# Refining a nanobody against lipoate–protein ligase

The target was lipoate–protein ligase from Candidatus Bathyarchaeota archaeon.

Target sequence, possibly a single domain: MERSADYKASGGKLVRIRLTEEAGHIRSVRITGDFFLIPEESVGKLEKMLEDTPLREQEIRLLVNRFYSATQAQGAGVTPDDFVKALLATREV

Starting nanobody, numbered sequentially along the chain: QVQLVESGGGLVQAGGSLRLSCGASGTIVSDLAIGWYRQASGKQRELVASIFPDGYTQYADSVKGRFTISRDNAKNTVYLQMNSLKPEDTAVYYCKASDLSGRDGPDYWGQGTQVTVSS

Co-folded model of the target and the binder:
């Protein structure tokens, strides 16, 4: 099943999610938008880490928090919670 | 070249235990996300348990409290301890190693080991 969301972060930046889901789990995900992550390649690492993760709030939040602690990523115009909410917004019709 | 070899599968009665091993060569298991997956006949492959480079673990709800994933860095091996086995745990179990460096990080799969739980 394909899911998508355009989520406006509290700082006004766009976080765009396009993902495929199978049996309640993320198969692939693409995260784009006009935010910045430093290092820039960190977005791809988050995308890879999300593969096979259940599309549920607790699991997504834990994984996003692990991503930030493991990579020392710093976001401009986006917070860890913004990514969590953008991913969960893909579940809405 | 990276190779993953699963072992420890077999036939066991319900309520029994098995320990699966995923031995790696050509890589260091502590640098990768390692997951155990299973595929029952006619079903899609599903994640059972995973361990991340920093030691964080995740489990499928169906196995929580019964299965434990662990890593022995000295032996370059990841284990799945399976306790209180049920007939629905019958499947081919696969080890997967994932390079989390980026979107295109490679995945490596083992050949699989059969686990059969009889009633």
């Amino acid at each position: 099943m394909e899911r998508s969301a355009d989520y406006k972060a509290s700082g006004g930046k766009l976080v765009r999610i396009r993902l495929t889901e199978e049996a309640g789990h993320i198969r692939s995900v693409r995260i784009t938008g006009d935010f910045f992550l430093i290092p820039e390649e960190s977005v791809g690492k988050l995308e890879k880490m999300l593969e096979d993760t259940p599309l549920r709030e607790q699991e997504i939040r834990l994984l996003v928090n692990r991503f930030y602690s493991a990579t020392q990523a710093q976001g401009a115009g986006v917070t860890p919670d913004d990514f969590v909410k953008a991913l969960l917004a893909t579940r809405e019709v | 070249q990276v190779q993953l070899v699963e072992s420890g599968g077999g036939l066991v009665q319900a309520g029994g235990s098995l320990r699966l091993s995923c031995g790696a060569s050509g890589t260091i298991v502590s640098d990768l996300a390692i997951g155990w997956y299973r595929q029952a006949s006619g079903k899609q492959r599903e994640l059972v348990a995973s361990i991340f480079p920093d030691g964080y673990t995740q489990y499928a709800d169906s196995v929580k409290g019964r299965f434990t994933i662990s890593r022995d860095n000295a032996k370059n091996t990841v284990y799945l301890q399976m306790n209180s086995l049920k007939p629905e745990d019958t499947a081919v179990y696969y080890c997967k190693a994932s390079d989390l460096s980026g979107r295109d990080g490679p995945d490596y799969w083992g050949q699989g080991t059969q686990v059969t739980v009889s009633s």

All structures and binding outcomes described here were predicted by computer, not measured.

## CDR1 and the middle of CDR3

The first candidate carried L32N, replacing a CDR1 leucine that had no stable contact with the target. It was superior to the starting design by the score and became the reference, the design on which new candidates were built and judged. Asn32 made no stable contact either, but binder Tyr56 now lay against target Leu63, suggesting an indirect effect.

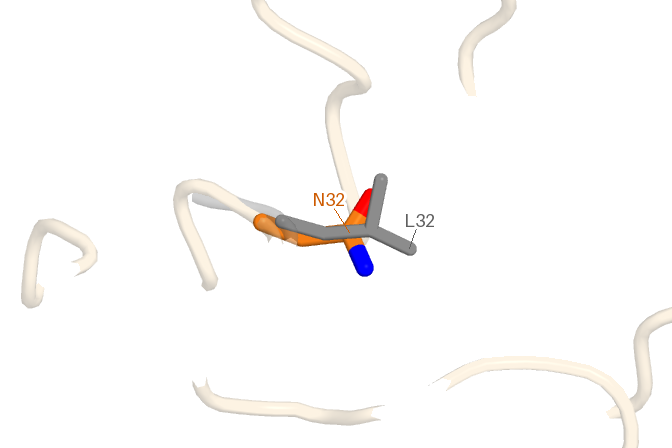
L32N, with no target residue near enough to draw; close-ups show old side chains in gray, new ones in orange and target residues in blue. The close-ups each come from a single predicted structure, whose polar contacts are dashed; the discussion ignores those that don't recur across predictions.

G102Y and R103Q came together in CDR3. Gly102 had grazed target Gly44, Lys45 and Lys48. Arg103, though near the like-charged target Arg30, had formed a salt bridge with target Glu47 and held target Gly44 through packing and a backbone hydrogen bond. The pair was expected to reduce affinity greatly. No reliable binding pose emerged, perhaps because glutamine lacked the charge or tyrosine crowded the loop.

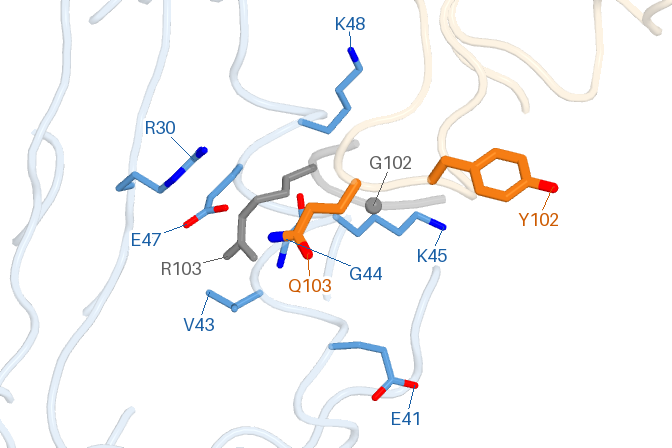
G102Y and R103Q overlaid on the earlier pose, near target Arg30, Gly44, Lys45, Glu47 and Lys48.

The next candidate combined S98G and L100E. Ser98 had brushed target Lys48, while Leu100 had rested against target Lys48 and Met49. It was far inferior by the score and could not be placed with confidence. A carboxylate probably suited leucine's nonpolar contacts poorly, although glycine may also have loosened the loop.

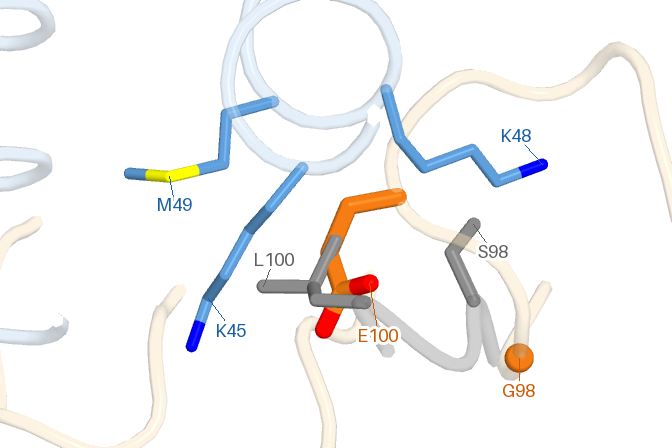
S98G and L100E overlaid on the earlier pose, with target Lys45, Lys48 and Met49.

L100E was then paired with F52Y, at a CDR2 phenylalanine that touched target Leu63. Predicted affinity fell sharply, and the pose was again uncertain. The shared glutamate was the likely cause, though it was never tested alone.

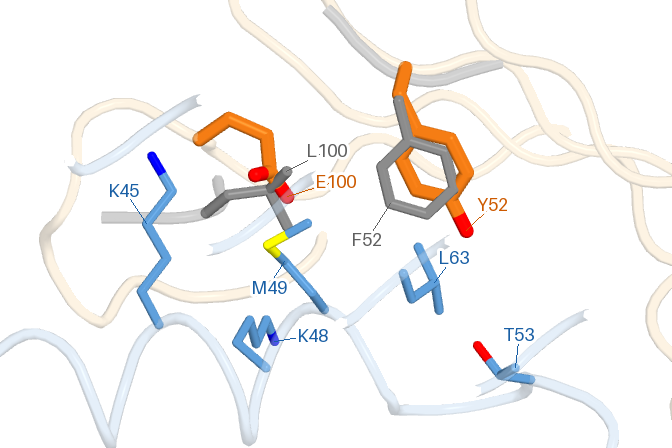
F52Y and L100E overlaid on the earlier pose, near target Lys48, Met49, Thr53 and Leu63.

D104N neutralized a CDR3 aspartate with no persistent target partner. This substitution was expected to reduce affinity greatly. No dependable pose was found, a result the contacts did not explain.

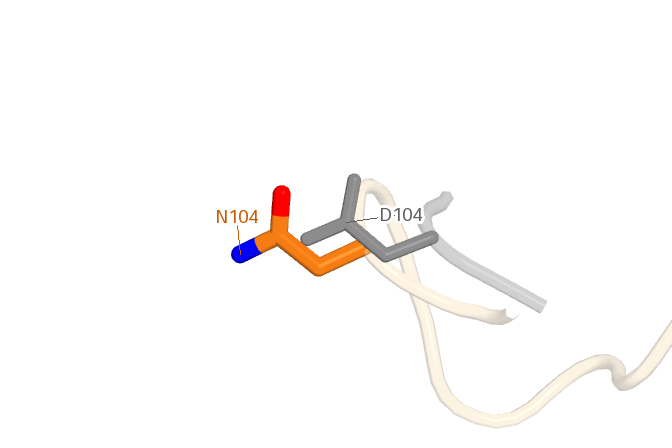
D104N, with no target residue within drawing range.

## Loops facing the target's helices

A33R replaced a CDR1 alanine without stable contacts, and G102N the glycine that grazed target Gly44, Lys45 and Lys48. Together they were expected to enhance affinity, and both joined L32N in the reference. Arg33 hydrogen-bonded to the backbone of target Glu51, binder Gln58 gained a hydrogen bond to target Thr53, and Asn102 kept the light contacts. Arginine's reach toward an acidic loop plausibly helped, but the two effects could not be separated.

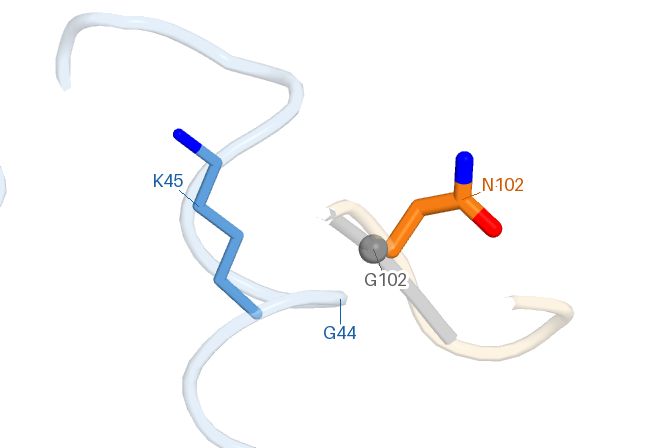
G102N beside target Gly44 and Lys45.

D99N and G105A altered two neighbors of target Lys48: Asp99 had touched it lightly, and the Gly105 backbone had hydrogen-bonded to it. The candidate was inferior by the score. Asn99 kept its light contact, but Ala105 lost the bond, which may have mattered in this combination.

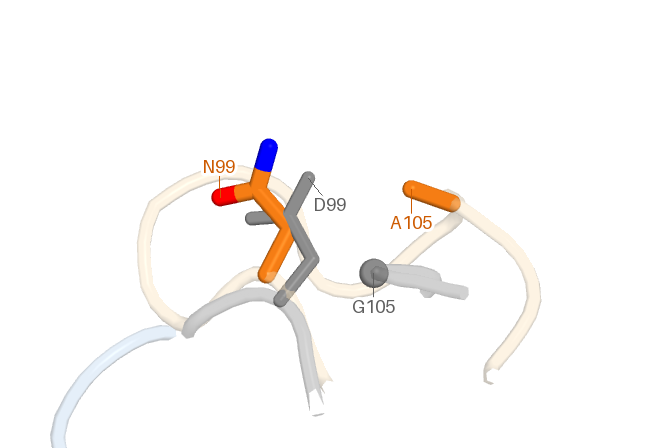
D99N and G105A, with no target residue near enough to show.

Y56V and S101N followed. Tyr56 in CDR2 had lain against target Leu62 and Arg66, and Ser101 had skimmed target Lys45. A large reduction in affinity was expected. Val56 reached only Arg66, while Asn101 behaved much as serine had, so losing the broad aromatic surface was the likelier cause.

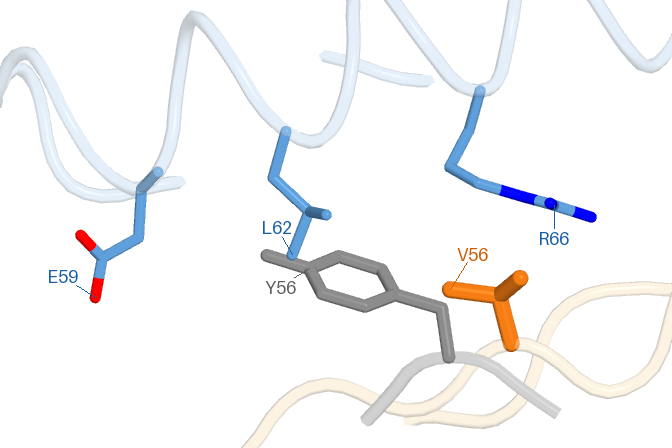
Y56V with target Glu59, Leu62 and Arg66.

L100W enlarged the leucine resting on target Lys48 and Met49, while G105P replaced the glycine bonded to that lysine. By the score, the result was far inferior. Trp100 added target Lys45, Pro105 kept the bond and pressed against Lys48, and binder Arg103 bonded to the backbone of target Ile31, but binder Gln58 released target Thr53. The added contacts may have come at the price of crowding or strain.

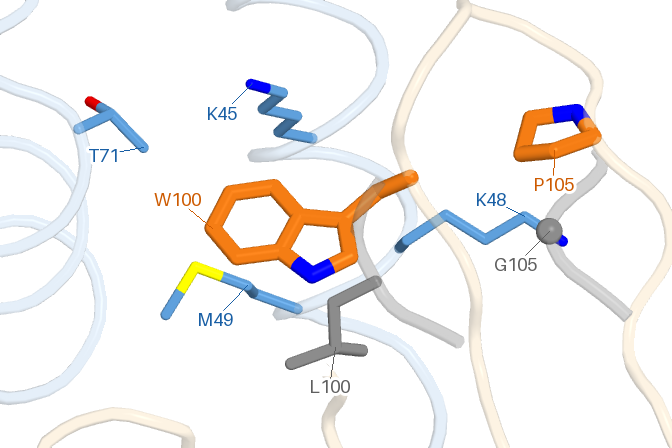
L100W and G105P with target Lys45, Lys48, Met49 and Thr71.

## In and around the salt bridges of CDR2 and CDR3

D54E and R103W changed the partners in two salt bridges, Asp54 with target Arg66 and Arg103 with target Glu47. They were expected to reduce affinity. Glu54 scarcely met Arg66, and Trp103 spread over target Glu41, Ser42, Gly44, Lys45 and Lys48. Wider packing apparently did not make up for the lost bridges.

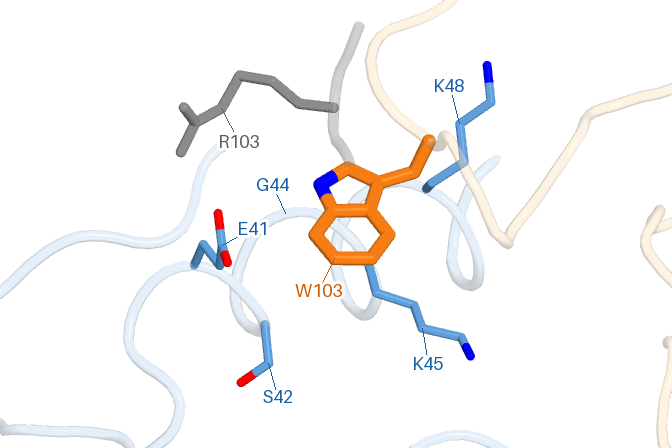
R103W, with the old binder overlaid on the new pose, near target Glu41, Ser42, Gly44, Lys45 and Lys48.

D54Q alone replaced the aspartate paired with target Arg66. This candidate was inferior by the score. Gln54 lay against target Ala70 instead, suggesting that the charge pair had been valuable.

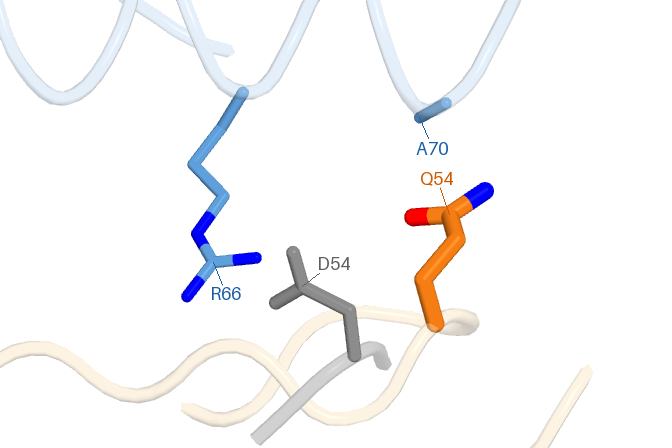
D54Q with target Arg66 and Ala70.

I34T in CDR1 was combined with D104N; neither original residue had a stable target contact. The pair was superior by the score and entered the reference. Neither new residue engaged the target steadily, but the backbone of binder Leu100 gained a hydrogen bond to target Lys45, perhaps through a shift in the loop. Since D104N alone had fared badly earlier, its effect seemed to depend on the surrounding sequence.

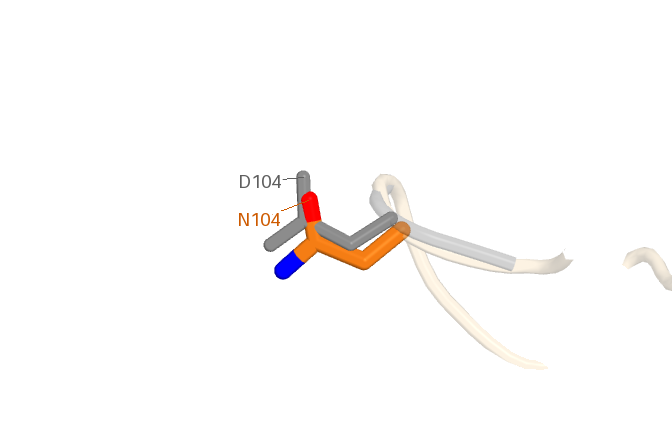
D104N, with no target residue close enough to appear.

R103Y put an aromatic ring in place of the arginine that held target Gly44 and Glu47. Affinity was expected to drop steeply. Tyr103 bonded to the backbone of target Glu41 and covered the adjoining helix, but the salt bridge vanished, as did the backbone bonds from binder Leu100 and Gly105. Arginine probably helped seat the whole loop.

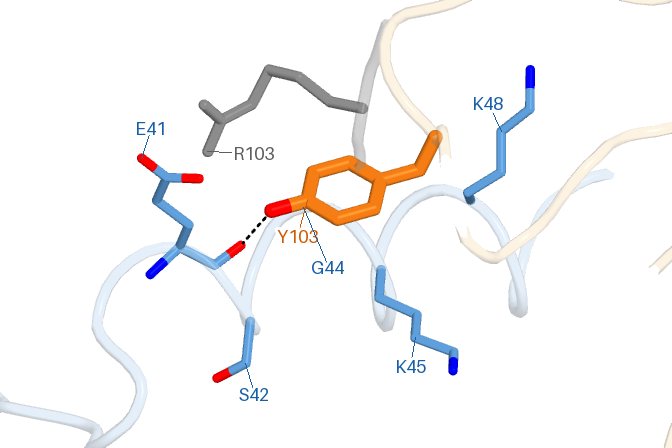
R103Y, with the old binder overlaid on the new pose, near target Glu41, Gly44, Lys45 and Lys48.

R103G removed the side chain that reached target Glu47 altogether. It too was far inferior by the score. Gly103 only brushed the helix, binder Leu100 lost its backbone bond, and binder Asp54 no longer packed against target Arg66. With both large and small replacements disfavored, arginine's charge and reach seemed to be what counted.

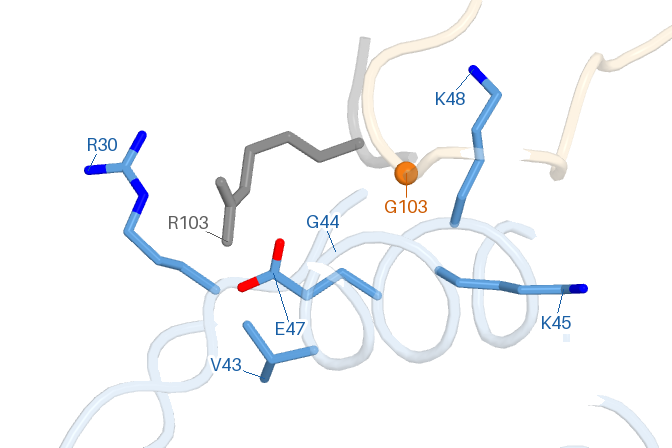
R103G near target Arg30, Gly44, Lys45, Glu47 and Lys48.

D54Q returned alongside S98Y, changing the partner of target Arg66 and the serine that brushed target Lys48. The combination was expected to reduce affinity greatly. Tyr98 lay against target Glu51 and bonded to target Asp52, and binder Arg33 and Arg103 gained bonds to the target backbone. These gains were apparently outweighed by losses that included the Arg66 bridge and the hydrogen bonds from binder Gln58 and Leu100.

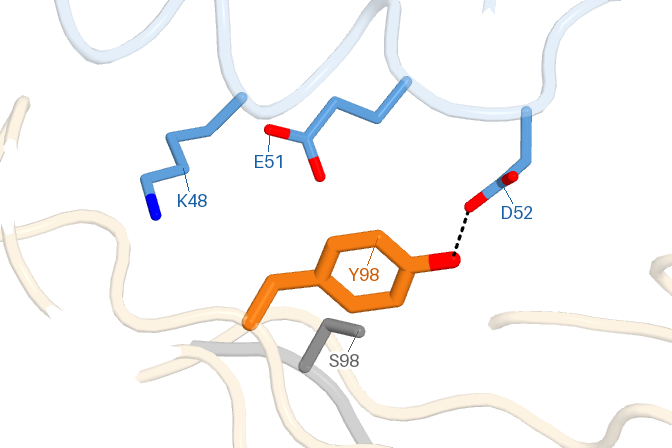
S98Y with target Lys48, Glu51 and Asp52.

S101E and R103V replaced the serine skimming target Lys45 and the arginine paired with target Glu47. The candidate proved far inferior by the score. Glu101 formed a salt bridge with Lys45, Val103 rested on the helix, and binder Tyr56 bonded to target Glu59. This evidently did not offset losing the Glu47 bridge and the backbone bonds of binder positions 100, 103 and 105.

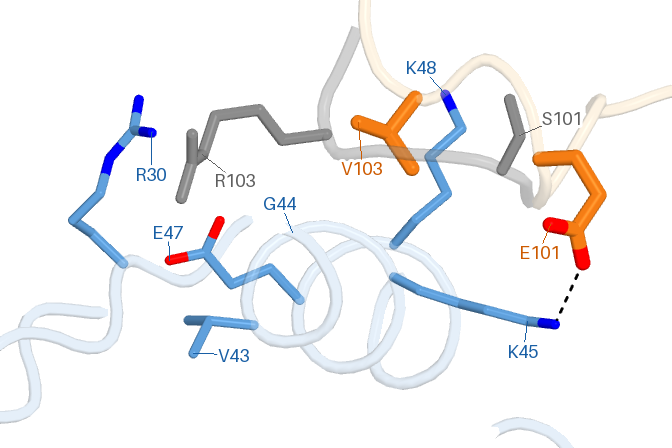
S101E and R103V near target Gly44, Lys45, Glu47 and Lys48.

D54K reversed the charge facing target Arg66, while D99Q changed a light contact with target Lys48. Predicted affinity was much reduced. Lys54 merely grazed target Ala70, and Gln99 stayed near Lys48. Binder Tyr56 left target Leu62, and binder Leu100 and Arg103 lost their backbone bonds. Repulsion from Arg66 may have unsettled both loops.

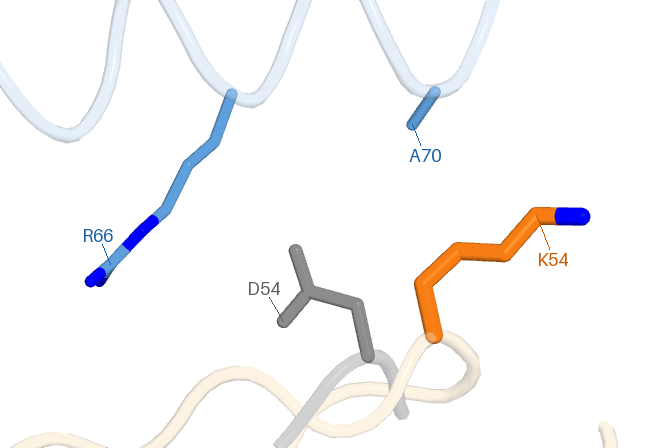
D54K with target Arg66 and Ala70.

## The CDR3 backbone

N102G restored glycine where asparagine grazed target Gly44, Lys45 and Lys48, and G105A replaced the glycine bonded to Lys48. The candidate was comparable by the score, and the reference was retained. Gly102 kept the light contacts and Ala105 kept the bond, so alanine did not necessarily break it. Binder Leu100 lost its bond to Lys45 and binder Arg103 its hold on Gly44; the contacts did not reveal why this cost so little.

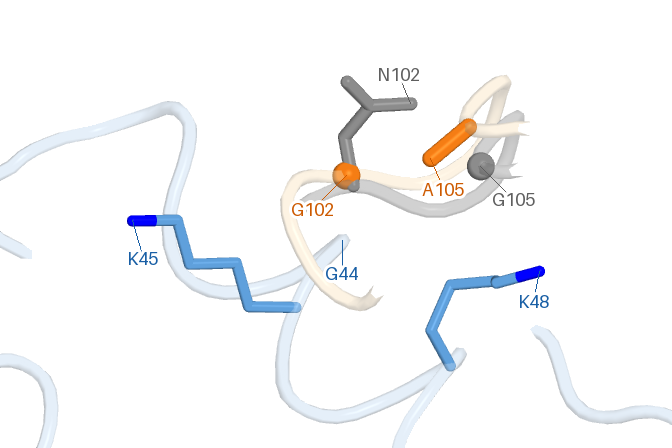
N102G and G105A with target Gly44, Lys45 and Lys48.

## The whole interface

The best design carried L32N, A33R, I34T, G102N and D104N. It was far superior to the start by the score, and its interface was predicted with moderate confidence.

Final nanobody: QVQLVESGGGLVQAGGSLRLSCGASGTIVSDNRTGWYRQASGKQRELVASIFPDGYTQYADSVKGRFTISRDNAKNTVYLQMNSLKPEDTAVYYCKASDLSNRNGPDYWGQGTQVTVSS

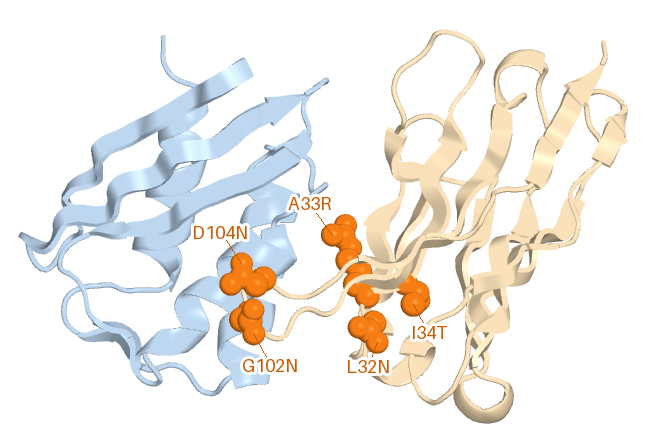
The final complex, with the target pale blue, the binder pale orange and side chains that differ from the start as orange spheres.

The predictions favored a binder with two well-placed charges: Arg103 facing target Glu47, and the short acidic Asp54 facing target Arg66. They also favored a medium-sized nonpolar Leu100 against target Lys48 and Met49, and aromatic Phe52 and Tyr56 along the target helix bearing Leu62, Leu63 and Arg66, although these three positions were changed only in double substitutions.

In the final model, binder Arg33, Tyr37, Gln58 and Lys96 offered polar partners to the target loop from Glu51 to Thr53, while binder Asp61 and Asp107 paired with target Arg56 and Lys48, respectively. Of these binder positions, only 33 was varied.

Predicted gains came from polar substitutions at positions that had little or no target contact. The predictions argued against replacing Arg103 or Asp54, shrinking Tyr56, or putting charge or bulk at position 100, even when doing so created new contacts.